# Replacements in an antibody Fv designed against ribosome-binding factor A

Target, ribosome-binding factor A from Spirochaetota: MSEHSQKRIESRVREAVGMLIVSGEIKNPLLNTLVSVTRVVVSKDNAYATVYLSAPIDDHDLECSITALTKAAGFIQKRVGDFLGTRNTPRLTFKADVAVRDGDEINALLDSLRQEREKAGNGE

Starting Fv: VH: EVTLKESGPALVKPTQTLTLTCTFSGFSVSSSNEGAGWIRQPPGKALEWLANIYGKNYKSYNPSLKNRLTISKDTSKNQVVLTMTNMDPVDTATYYCARIQKPALAVWGQGTMVTVSS VL: DIQMTQSPSSLSASVGDRVTITCLASEDIFYLLAWYQQKPGKAPKLLIYAARFLESGVPSRFSGSGSGTDYTLTISSLQPEDFATYYCQQALNLPFTFGGGTKVEIK

Computed backbone of the complex, before any changes:
């Protein structure tokens, strides 16, 4: 399969999943609509796609949203197929985007430590 | 039906600390699925994002101002509080709070004008 | 930092005109863009979220489009009450930067 075809499918899956999250069509209270798709990786045979997610929320809420998306994977695959106009849509797996999350977690930790020092040094 | 209202001093002297509060009506700020942001706008200029707080304690700050900003929830008063240290005349602006919903700032307060001068 | 460049910085148009405002991001923001309207002396009001979704209560003459780095707000038939400054904002990465604004004046 050509690299151009694979990247085109990845871009279209990313858009379709992202729009489904924002639209509210995925009816699960654990899904936080601040969650966004950062990248999609499609297998060479287009049979599988891994959808990577991030949000400016804590790790627990992000994990809850990934669980909600995983439970809805079949519904999402069908809607992605409708969006793409194809019957042969990839099966979807949802994961946290670790590179983005690691950076955000470090910045959040540093901010928390600075705030604790400011409170402890009150009136300095 | 959800409304936000900013309150704080209209005039602050240089080097002083500004404390602004955002009071929520129509829902509880203590909910794990609720968040607020602070944005400022100098007179005649563009909007500048300052800080967000979401859920229990997920905080984020504009990196250019992060050493000067502290954001927190005061759930007993249904408020979000922003503190900004070492105020300078260039910080003169209208300060807004807004409710975070969707990937956007869905509901804004009216804003409060803060002037920093001797 | 993701830079958001709005164009034009200002425009004048007649009632009934189709108005287009563009927002260019310095990197792919993956549909994570909001449009706000701000009337003089008032707080901003959300119009469009996630590039294309109309906020509740916003007139249907407003629409959003675009992907990647290029995004557009369209007013299909400009009304007198649309005199305002319009801002885009990216919601992908810190700091959540706004565009410089586009002032729309009615002739």

The site included a helical face (R14, G18, M19, V22, S23), covered mainly by VL, and loops around L34 and P56, met by VH. Numbering is sequential along each chain, and residues without a VH or VL label belong to the target. All structures were computed, and the outcomes drawn from them were predictions rather than measurements. Each trial was compared with the parent sequence, the best design up to that point.

## Trial 1: VH K102F

VH K102, in CDR-H3, grazed T33 and L34. With phenylalanine there, the design ranked worse and was set aside. The variant could not be placed reliably on the target, so contacts offered no explanation.

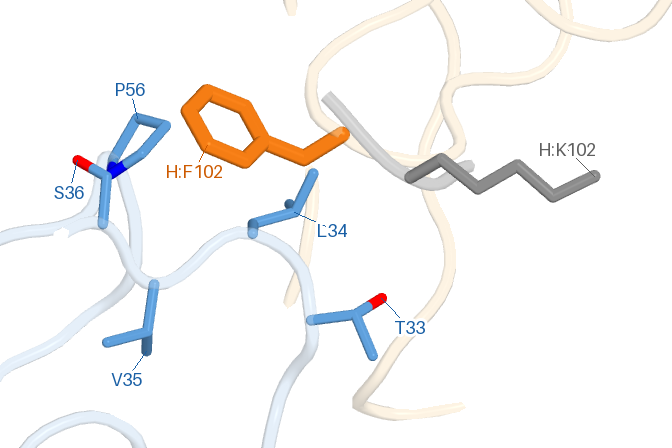
VH K102F laid onto the parent pose near T33, L34 and S36, with the old side chain gray, the new one orange and target residues blue. Each close-up shows one of several predicted models, with close polar atoms joined by dashes; the discussion ignores those that don't recur across predictions.

## Trial 2: VH Y54R

In CDR-H2, VH Y54 hydrogen-bonded to N32 and lay against L34 and I57. Arginine was predicted to weaken binding and was not kept. No dependable pose emerged, but a flexible, charged side chain plausibly suited these nonpolar neighbors less than a ring did.

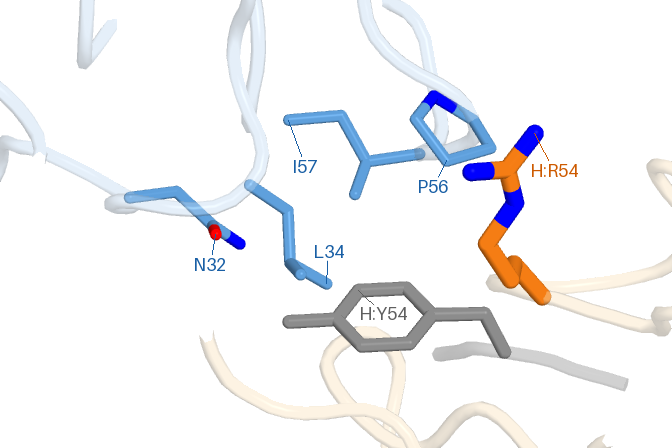
VH Y54R with target N32, L34, P56 and I57.

## Trial 3: VL Y31V

VL Y31, in CDR-L1, covered G18 and M19. The valine variant came out behind in the prediction, and tyrosine stayed. The new pose was uncertain, though valine may have been too short to fill the space that glycine leaves on a helix surface.

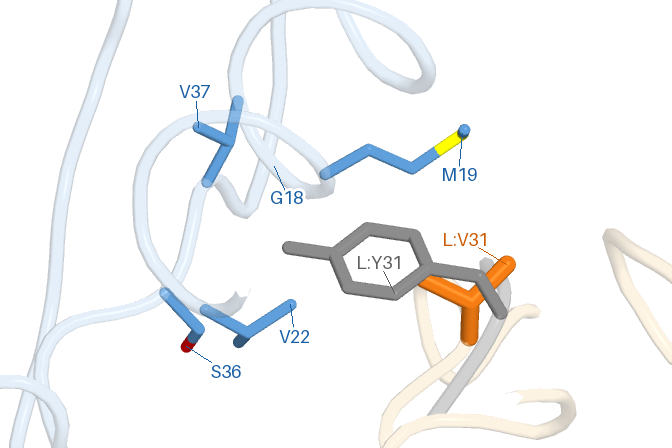
VL Y31V with target G18, M19 and V22.

## Trial 4: VL P95R

VL P95, in CDR-L3, had no consistent contact with the target. Arginine improved predicted binding and entered the parent sequence.

It brushed D104 and N107. Elsewhere, VL L94 settled against P56 and VH P103 against L34, while VH I100 lost its packing with L34 and VL L32 with S36. Positive charge near D104 may have helped, as may freeing the loop from proline; this trial did not separate the two.

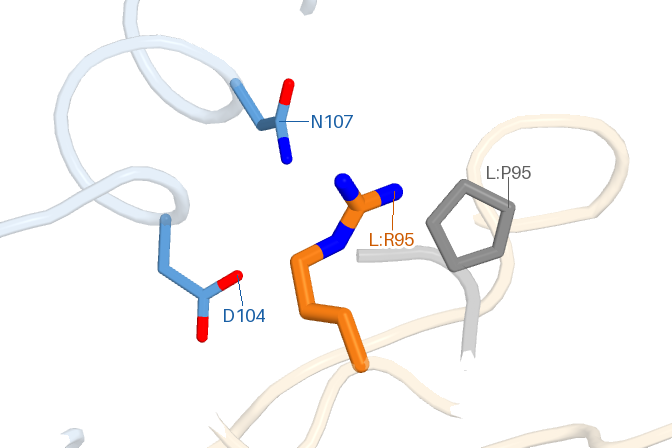
VL P95R near target D104 and N107, with the old binder laid onto the new pose.

## Trial 5: VL N93Q

VL N93, in CDR-L3, made marginal contact with S54. Predicted binding was essentially unchanged by glutamine, so asparagine remained. The longer amide reached S54, P56 and V100, apparently too lightly to matter.

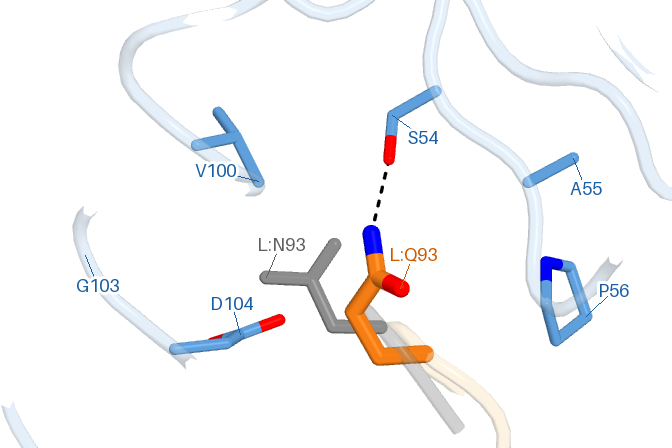
VL N93Q with target S54, P56 and V100.

## Trial 6: VH Y58A

In the parent sequence, VH Y58 of CDR-H2 rested against P56 and D104. The alanine variant was expected to be a weaker binder and was dropped. It still met P56 but no longer D104, suggesting that the ring's reach was useful.

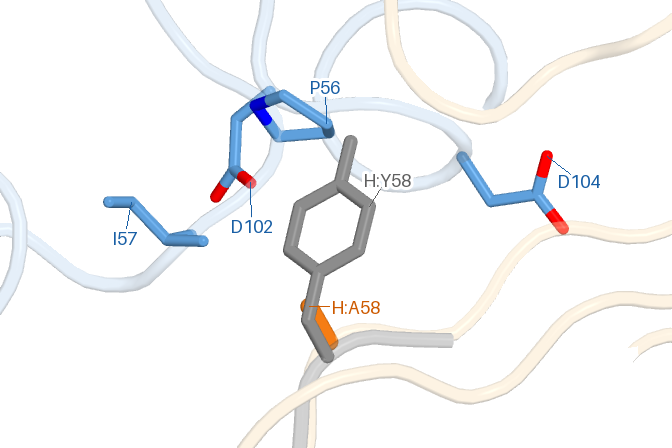
VH Y58A with target P56, I57 and D104.

## Trial 7: VH Y58R

The same tyrosine, lying against P56 and D104, was replaced by arginine. Predicted binding was reduced, and the parent sequence stood. Arginine only skimmed P56, I57 and R101. The lost ring packing, perhaps with repulsion from R101, seemed to outweigh a new salt bridge between VL D28 and target R14.

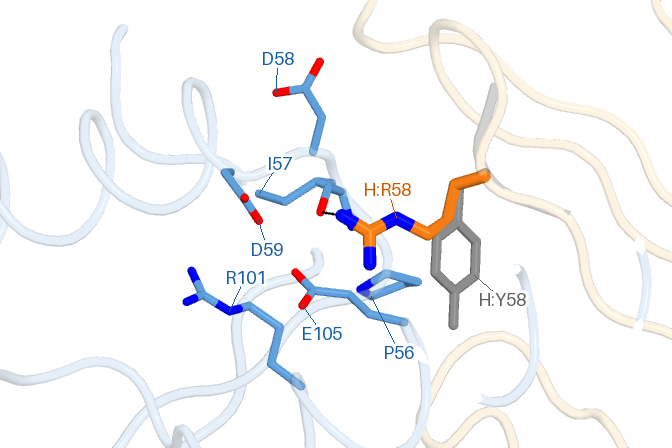
VH Y58R near target P56, I57 and R101, with the old binder laid onto the new pose.

## Trial 8: VL L94Y

VL L94, in CDR-L3, sat against P56. Tyrosine was predicted to strengthen binding and was carried forward.

It packed against A55 and P56 and formed hydrogen bonds to S36 and the backbone of L34 and S54. The pose shifted, and VH Y54 lost its packing with I57. Tyrosine probably suited this spot because its ring covered nonpolar surface while holding a hydroxyl within reach of polar groups.

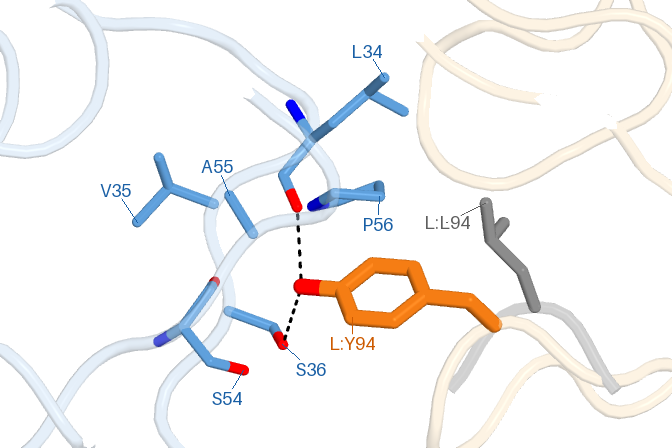
VL L94Y near target L34, S36, S54, A55 and P56, with the old binder laid onto the new pose.

## Trial 9: VL R52S

VL R52, in CDR-L2, lay along M19. The serine variant ranked about level with the parent sequence and was not adopted. Serine scarcely reached M19, implying that arginine's packing there contributed little.

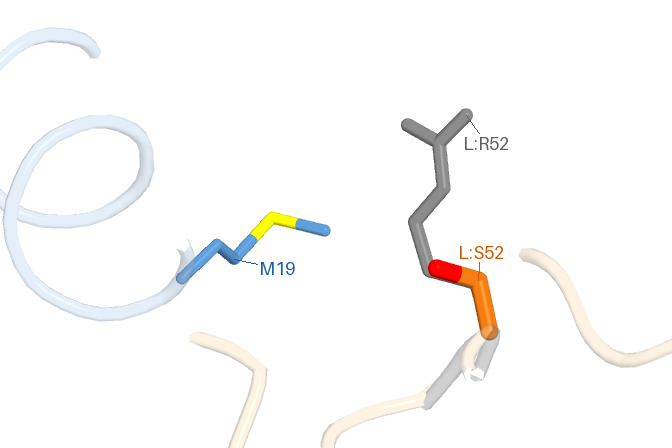
VL R52S near target M19, with the old binder laid onto the new pose.

## Trial 10: VL Y94I

VL Y94 was hydrogen-bonded to L34, S36 and S54 and covered A55 and P56. Isoleucine came out behind in the prediction, so tyrosine was retained.

In a shifted pose, isoleucine packed against L34 and P56 without those hydrogen bonds, although VH Y54 gained one to N32. That both leucine and isoleucine trailed tyrosine suggested that nonpolar contact alone did not satisfy this position.

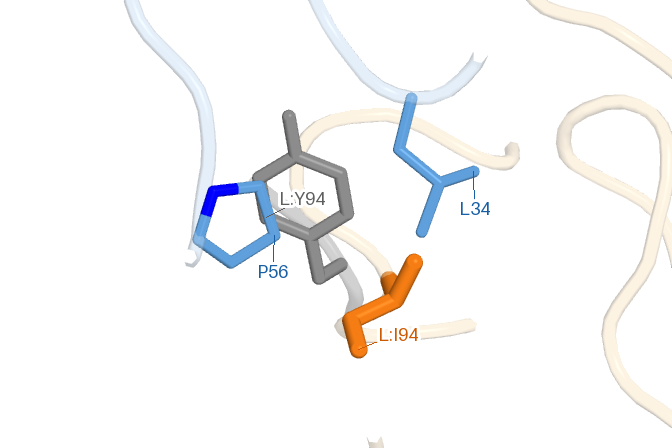
VL Y94I near target L34 and P56, with the old binder laid onto the new pose.

## Trial 11: VH K102F

VH K102 still grazed T33 and L34, now in a parent sequence carrying VL P95R and VL L94Y. Here phenylalanine ranked better and was kept.

The ring touched V22, T33, L34 and S36 only lightly. VH Y58 gained packing with I57 and a hydrogen bond to its backbone, and VL Y94 bonded to the S36 backbone, while VH N33 lost a hydrogen bond to N32. Since the same replacement had ranked worse in trial 1, the CDR-L3 changes may have produced a pose that could accommodate a ring here.

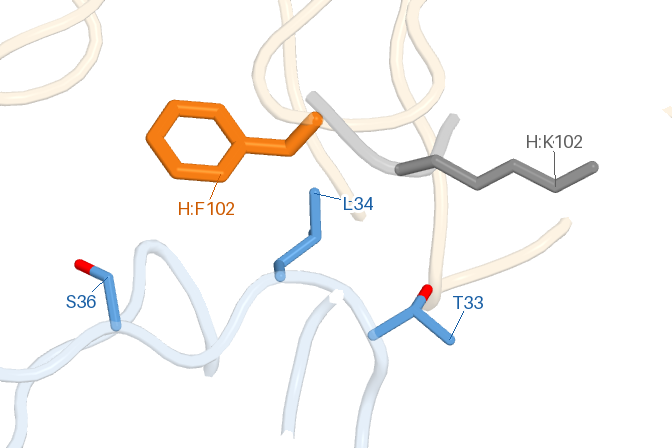
VH K102F with target T33, L34 and S36.

## Trial 12: VH G55L

VH G55, in CDR-H2, lay just within reach of L34 and P56. The leucine variant was expected to be a far weaker binder and was discarded.

Leucine made glancing contacts with N32, L34, P56 and I57. VH F102 gained packing with L34, but VH Y58 lost its hold on I57, and VH S32 its backbone hydrogen bond with N32. Added bulk, or the loss of glycine's backbone freedom, probably displaced these neighbors.

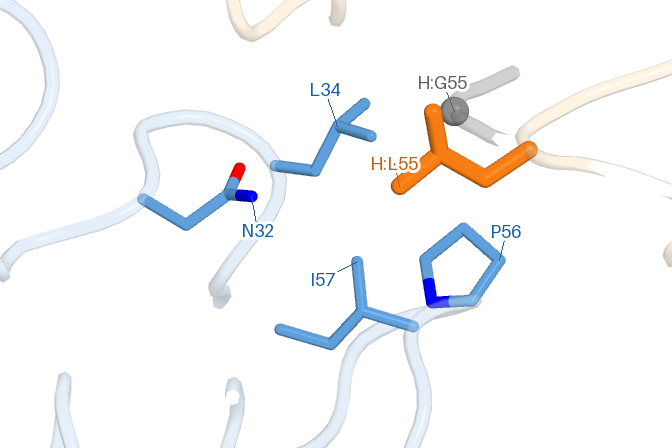
VH G55L with target N32, L34, P56 and I57.

## Trial 13: VH F102W

VH F102 lightly contacted V22, T33, L34 and S36. Tryptophan left predicted binding about the same, and phenylalanine stayed. The larger ring packed more closely against V22, L34 and S36, and VH N33 regained its hydrogen bond to N32. The contacts did not explain why this brought no advantage.

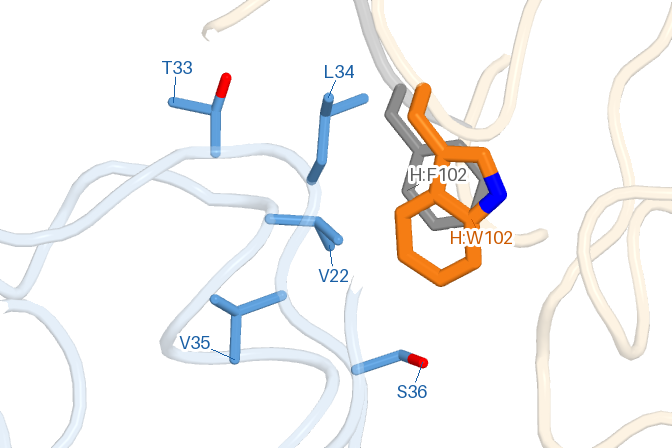
VH F102W with target V22, L34 and S36.

## Trial 14: VH N33S

VH N33, in CDR-H1, made a backbone hydrogen bond with target T33. Serine came out even in the prediction and was not carried forward. It only brushed N32, T33 and L34, so the bond appeared dispensable.

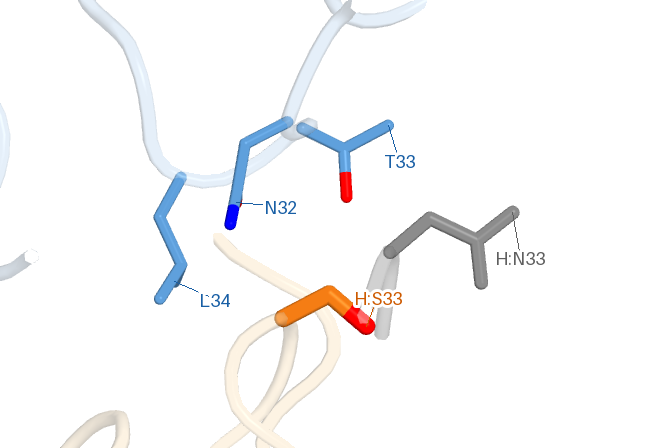
VH N33S with target N32, T33 and L34.

## VL P95R, VL L94Y and VH K102F together

Best design overall: VH: EVTLKESGPALVKPTQTLTLTCTFSGFSVSSSNEGAGWIRQPPGKALEWLANIYGKNYKSYNPSLKNRLTISKDTSKNQVVLTMTNMDPVDTATYYCARIQFPALAVWGQGTMVTVSS VL: DIQMTQSPSSLSASVGDRVTITCLASEDIFYLLAWYQQKPGKAPKLLIYAARFLESGVPSRFSGSGSGTDYTLTISSLQPEDFATYYCQQALNYRFTFGGGTKVEIK

With these replacements, the Fv ranked far better than the starting design, and its interface was modeled with confidence.

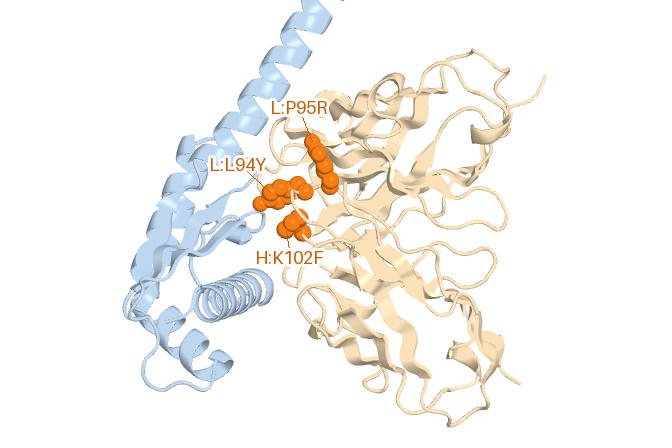
The final complex, with the target pale blue, the binder pale orange and side chains differing from the start as orange spheres.

## What the predictions favored

Along the target's loops, the predictions favored tyrosines: VL Y94 to combine hydrogen bonds to L34, S36 and S54 with packing against A55 and P56, VH Y54 over L34 and P56, and VH Y58 over P56 and I57. On the helix, they favored VL Y31 across G18 and M19, accompanied by the untested aromatics VL F30, VL Y49 and VL F53. Arginine was preferred to proline at VL 95. Phenylalanine or tryptophan suited VH 102 once both CDR-L3 replacements were present.

The predictions argued against exchanging the tested tyrosines for the aliphatic or positively charged residues tried, and most strongly against bulk in place of VH G55. VL R52, VL N93 and VH N33 each tolerated a polar substitute without benefit.